# Editing a minibinder against a Solimonas nucleoside diphosphate kinase regulator

The binder covered a mixed surface on the nucleoside diphosphate kinase regulator from Solimonas, where short helices met strands and loops, and nonpolar side chains lay among charged ones. It was an 88-residue minibinder that faced the target with its first two helices. Every structure and binding effect described here was predicted by computer, not measured.

Target sequence: MSRALRPAPPLLIERGQYERLRAVALAALDALPELAGTLLDEIERATLVGADALPADVVALGRAVRYQDEASGAIRSVRVVLPHEADPATQRISVLTPVGAALIGLREAQRMPWTLNGETRVLSVLRVGELS

Starting binder: DKNYDYELALLILNAIVAFIYKKELSEKSKEYIKRLMKRIYKILQESPAEVMLKKFEELRDEAIKEGNEDAVELLEKVIELIKNYLNQ

Each variant was built on, and compared with, the best design so far, called the parent.

## Ala7 and Thr17

Alanine in place of Glu7 and threonine in place of Val17, both in the binder's first helix, were predicted to be damaging. Glu7 had formed a salt bridge with target Arg76, while Val17 had rested against target Pro83 and Leu96. Alanine cannot keep that charge pairing, but the variant could not be placed reliably on the target, so the cause remained uncertain.

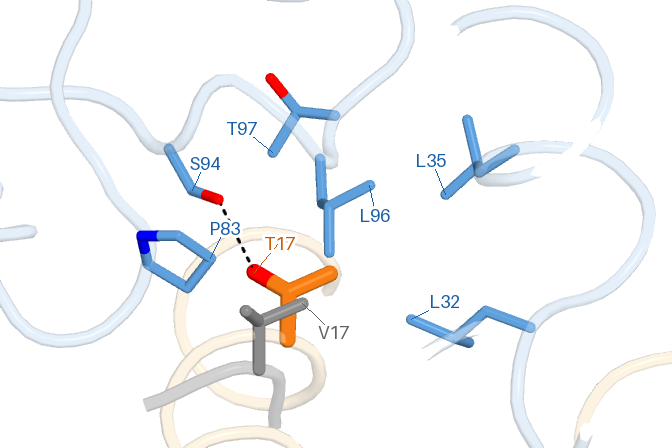
Threonine in place of Val17 near target Pro83, Ser94 and Leu96, with the old side chain gray, the new one orange and target residues blue. Only one of the repeated predictions is pictured each time, with dashes for its possible hydrogen bonds; the description keeps to bonds found in a majority of the models.

## Asp7 and Phe21

Aspartate in place of Glu7, with phenylalanine in place of Tyr21 in the first helix, was predicted to be highly advantageous. The shorter acid kept the salt bridge to target Arg76. Phe21 gave up tyrosine's hydrogen bond to the backbone of target Val24, but packed against Val24 and Ala27 as well as Ala28, Pro83 and Leu96. This nonpolar pocket plausibly suited a ring without a hydroxyl, although neither edit was tested alone. Both entered the parent.

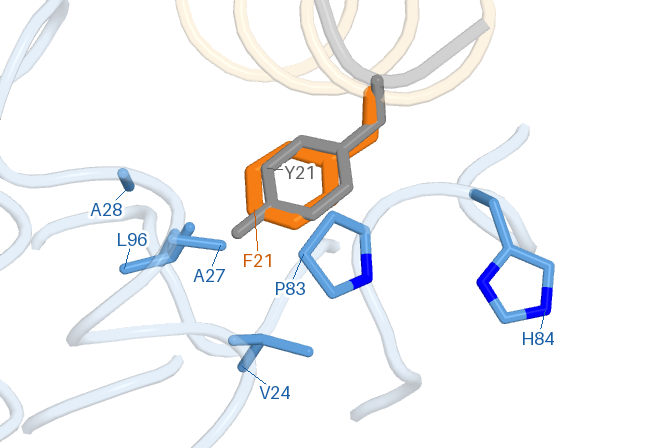
Phenylalanine in place of Tyr21 among target Val24, Ala27, Ala28, Pro83 and Leu96.

## Leu9 and His41

Leucine in place of Ala9 and histidine in place of Tyr41 were predicted to be damaging. Position 9 only grazed target Leu116 either way. In the second helix, the smaller His41 scarcely reached target Glu34, against which tyrosine had packed. Binder Leu10, Lys22 and Gln45 also lost contacts, suggesting a wider loosening.

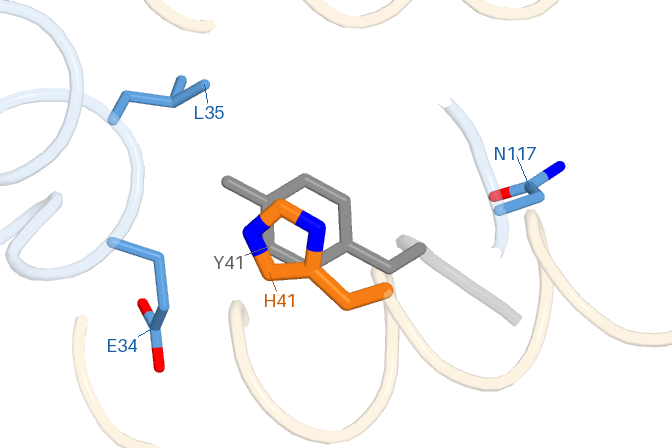
Histidine in place of Tyr41 near target Glu34, Leu35 and Asn117.

## Phe44

Phenylalanine in place of Leu44, in the second helix, was predicted to be advantageous and was kept. Leucine had brushed target Asn117, and the ring brushed Leu116 too, while binder Val17 gained packing against target Ser94. Such light contacts hardly explained the gain, though the extra bulk may have steadied the helices.

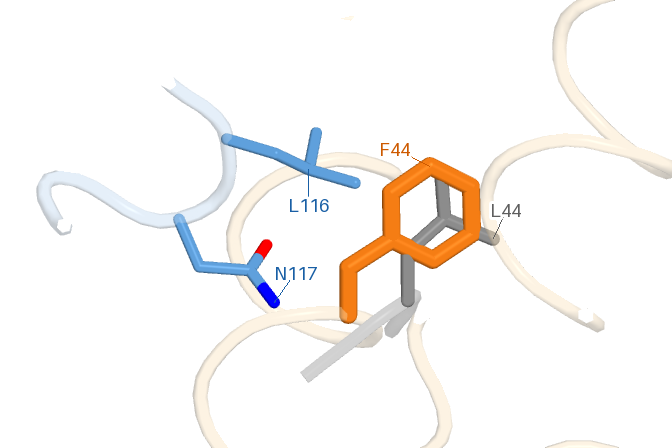
Phenylalanine in place of Leu44 beside target Leu116 and Asn117.

## Thr4, Phe16, Asp27 and Arg33

Threonine in place of Tyr4, phenylalanine in place of Ile16, aspartate in place of Glu27 and arginine in place of Ile33 were together predicted to be damaging. Phe16 packed more fully against target Leu32, and Asp27 no longer crowded the like-charged target Asp30. Loop position 4 stayed off the target, and position 33 still only skimmed target Ala31. However, binder Val17, Ile20 and Phe21 each lost some packing, which may have outweighed the local gains.

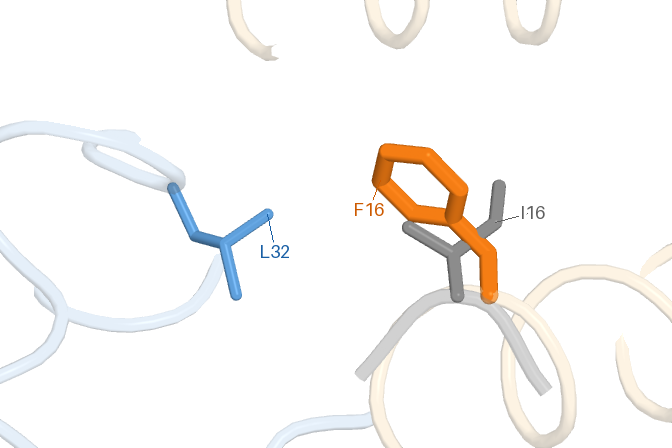
Phenylalanine in place of Ile16 next to target Leu32.

## Glu4, Phe11, His14 and Leu22

The next variant had glutamate in place of Tyr4, phenylalanine in place of Leu11, histidine in place of Asn14 and leucine in place of Lys22. It was predicted to be tolerated, with no clear gain, so the parent stayed. His14 kept asparagine's packing on target Ile93 and Thr97 but not its hydrogen bonds to the Arg92 and Ser94 backbone. Positions 11 and 22 let go of target Pro88 and His84, and position 4 remained unengaged. New hydrogen bonds from binder Asn3 and Tyr6 may have compensated.

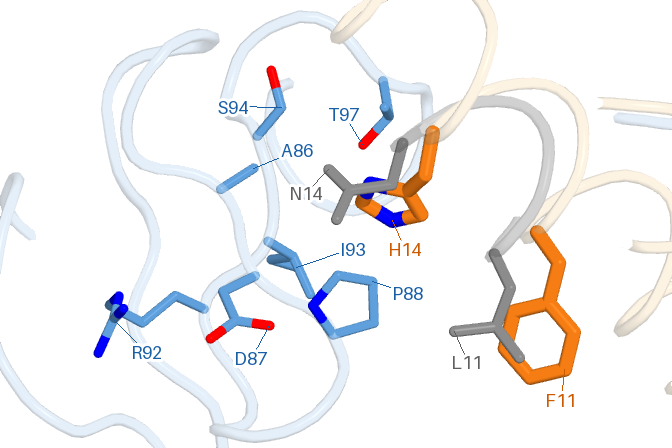
Histidine in place of Asn14 and phenylalanine in place of Leu11, with target Pro88, Arg92, Ile93, Ser94 and Thr97.

## Val20 and Gln27

An advantageous effect was predicted for valine in place of Ile20 with glutamine in place of Glu27, and both were carried forward. Val20, in the first helix, preserved the packing against target Ala31 and Leu32. Neutral Gln27, in the second, removed the like-charge pairing with target Asp30, against which binder Lys30 now packed. Less repulsion was a plausible, unisolated cause, since some packing elsewhere was lost.

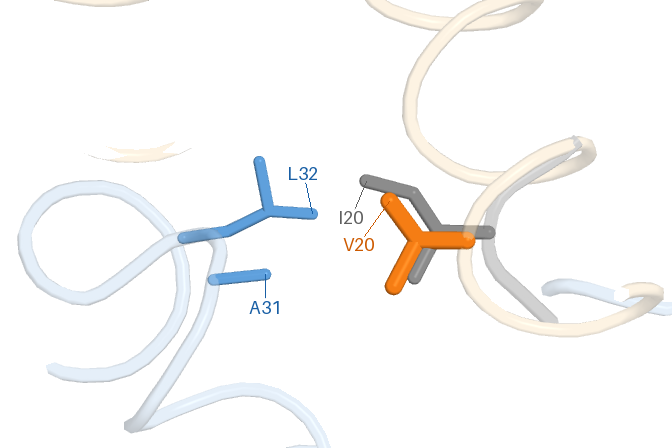
Valine in place of Ile20 beside target Ala31 and Leu32.

## Pro16 and Ile21

Proline in place of Ile16 and isoleucine in place of Phe21 were predicted to be severely damaging. Position 16 remained marginal to target Leu32, but proline tends to disrupt a helix. Ile21 no longer reached target Ala28 or Leu96, and binder Asn14 rearranged its hydrogen bonds. A distorted helix, an underfilled pocket or both could have been responsible.

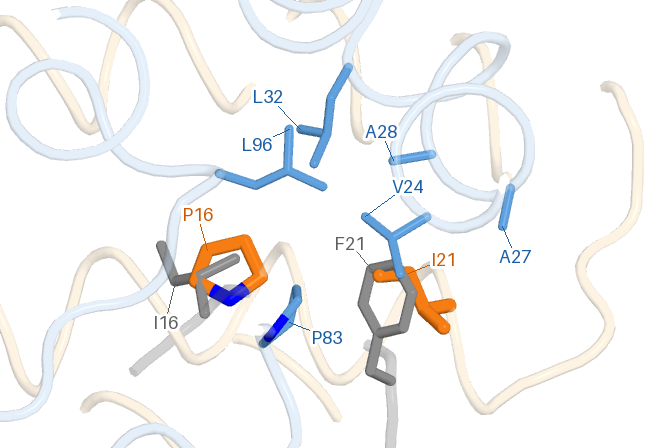
Isoleucine in place of Phe21 and proline in place of Ile16, with target Val24, Ala28, Leu32 and Leu96.

## Ser6 and Ile10

Serine in place of Tyr6 and isoleucine in place of Leu10, early in the first helix, were predicted to be tolerated but were not adopted. Little Ser6 only grazed target Leu116 and Arg121, where tyrosine had packed. Ile10 held on to target Pro98 and Val99 and traded Trp114 for Leu116. The aromatic ring at position 6 thus seemed dispensable.

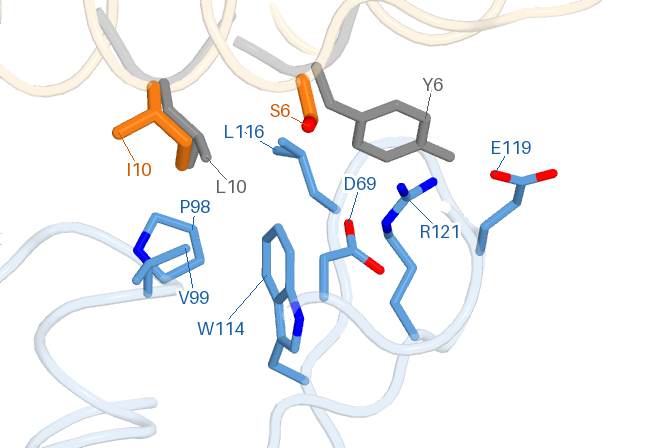
Isoleucine in place of Leu10 and serine in place of Tyr6, near target Pro98, Val99, Trp114, Leu116 and Arg121.

## His45

Histidine in place of Gln45, in the second helix, was predicted to be tolerated. The ring packed against target Asn117, which glutamine had only brushed, but this brought no clear benefit and Gln45 stayed.

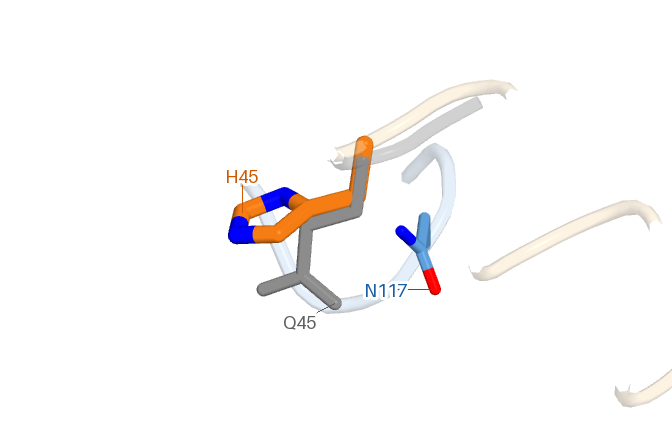
Histidine in place of Gln45 beside target Asn117.

## Arg17 and His45

Arginine in place of Val17, combined with histidine in place of Gln45, was predicted to be very damaging, and no dependable bound arrangement emerged. Since His45 alone had been neutral, the evidence pointed to Arg17. A long, charged side chain probably could not fit where valine had sat against target Pro83 and Leu96.

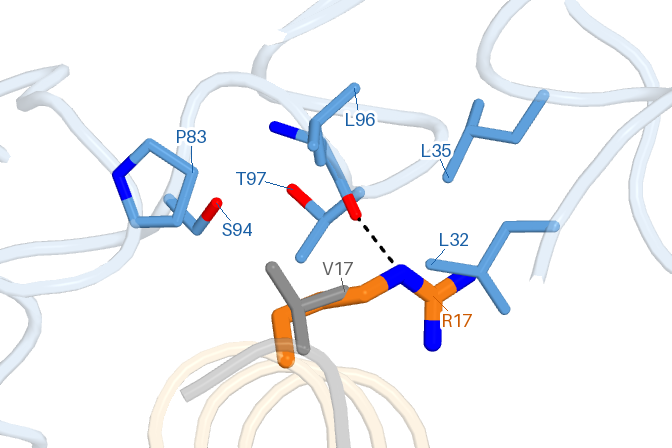
Arginine in place of Val17 near target Leu32, Pro83, Ser94 and Leu96.

## Arg7 and Met13

For arginine in place of Asp7 and methionine in place of Leu13, the predicted effect was damaging. Met13, in the first helix, kept the contact with target Pro98 and added Leu35. Arg7 packed against target Arg76 but replaced a salt bridge with neighbouring positive charges, the likelier source of the penalty.

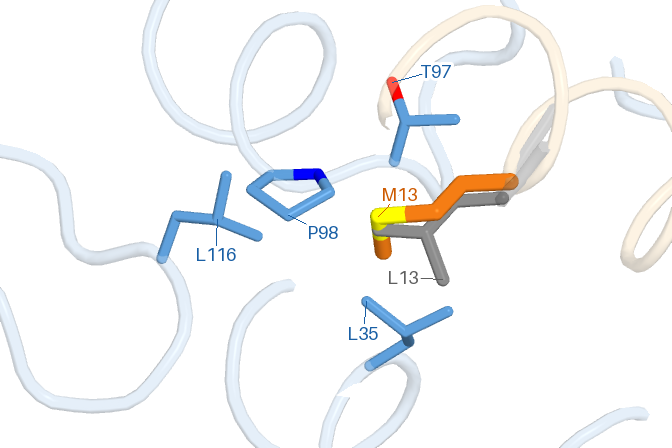
Methionine in place of Leu13 near target Leu35 and Pro98.

## Val33 and Gly44

Valine in place of Ile33 and glycine in place of Phe44, both in the second helix, were predicted to be strongly damaging. Val33 settled more closely on target Ala31, but Gly44 lost the ring's light contacts with target Leu116 and Asn117. Binder Leu10 and Tyr41 also came away from target Trp114 and Leu116, respectively. Glycine may have weakened the helix and removed supporting bulk, which a new salt bridge from binder Lys30 to target Asp30 did not offset.

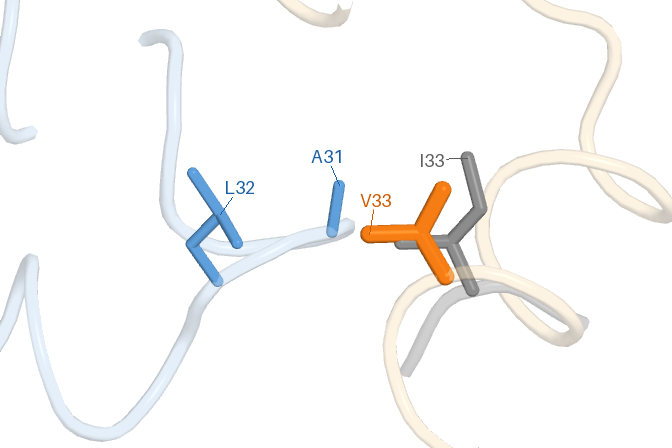
Valine in place of Ile33 beside target Ala31 and Leu32.

## Ile6, Thr17, Arg22 and Ala34

This variant carried isoleucine in place of Tyr6, threonine in place of Val17, arginine in place of Lys22 and alanine in place of Lys34. The set was predicted to be advantageous and became the parent.

Ile6 kept target Arg121 and exchanged Leu116 for Trp114. Thr17, about valine's size, packed against target Leu32 and Leu96 and hydrogen-bonded to Ser94. Arg22 bonded to the backbone of target His84 and Ala86, where lysine had only brushed His84. Ala34 retained packing on target Ala31 and Pro33 and added a backbone hydrogen bond to Ala31. No single edit could be credited, but Thr17 was evidently acceptable here, hinting that Ala7 had been the first variant's problem.

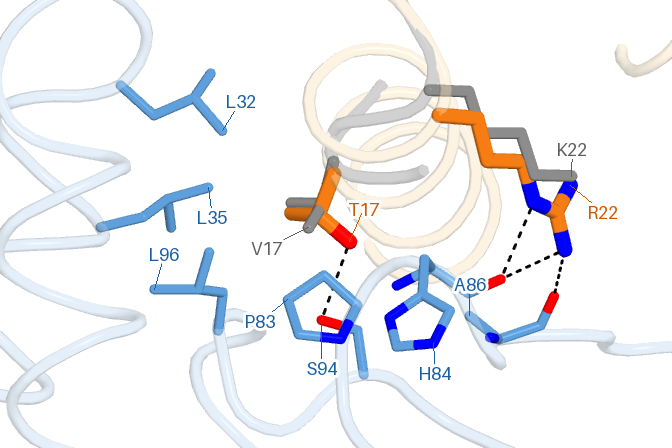
Threonine in place of Val17 and arginine in place of Lys22, with target Leu32, His84, Ala86, Ser94 and Leu96.

## His34 and Arg38

Histidine in place of Ala34 and arginine in place of Lys38, in the second helix, were predicted to be damaging. His34 still packed against target Ala31 and Pro33 but lost the backbone hydrogen bond, perhaps because its bulk held the chains apart. Arg38 dropped lysine's faint contact with target Glu34, and binder Tyr41 lost its packing there too.

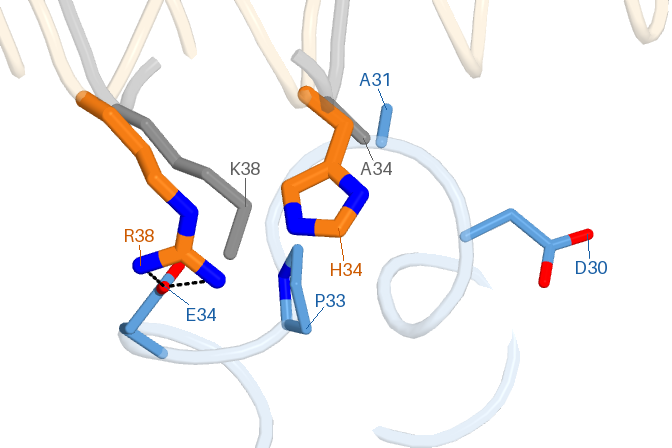
Histidine in place of Ala34 and arginine in place of Lys38, near target Ala31, Pro33 and Glu34.

## Gln6, Trp7, Tyr14 and Tyr38

Glutamine in place of Ile6, tryptophan in place of Asp7, tyrosine in place of Asn14 and tyrosine in place of Lys38 were predicted to be severely damaging. No trustworthy complex was obtained, so the new contacts were unknown. Trp7 removed the charge that paired with target Arg76, and Tyr14 may have been too large for asparagine's place beside target Ser94 and Thr97.

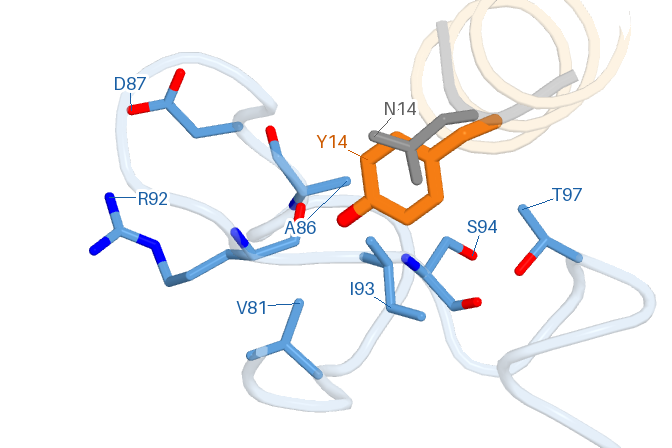
Tyrosine in place of Asn14 near target Arg92, Ser94 and Thr97, with the variant overlaid on the parent's pose.

## The resulting design and the target's preferences

The best design was the parent carrying Ile6, Asp7, Thr17, Val20, Phe21, Arg22, Gln27, Ala34 and Phe44. It was predicted to bind far better than the starting binder, with a confidently modelled interface.

Final binder: DKNYDIDLALLILNAITAFVFRKELSQKSKEYIARLMKRIYKIFQESPAEVMLKKFEELRDEAIKEGNEDAVELLEKVIELIKNYLNQ

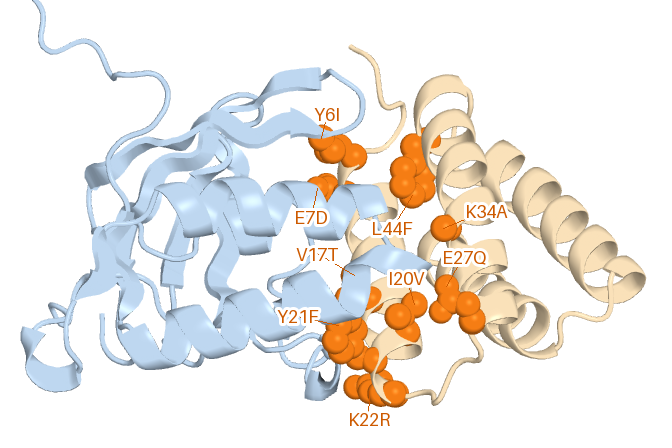
The final complex, with the target pale blue, the binder pale orange and side chains that differ from the start shown as orange spheres.

The predictions favored a nonpolar centre, with binder Phe21 in the pocket around target Ala28, Pro83 and Leu96, Val20 against Ala31 and Leu32, and aliphatic residues at 10 and 13 over Pro98. Around it they favored an acid at binder position 7 facing target Arg76, compact threonine or valine at 17, arginine at 22 reaching the target backbone, neutral glutamine at 27 beside target Asp30, alanine at 34 and aromatic bulk at 41 and 44. Positions 6 and 45 were more forgiving.

Although many of these preferences came from combined edits, the predictions argued against removing or reversing the charge at 7, placing arginine at 17, shrinking the rings at 21 and 41, or introducing helix-weakening proline at 16 or glycine at 44.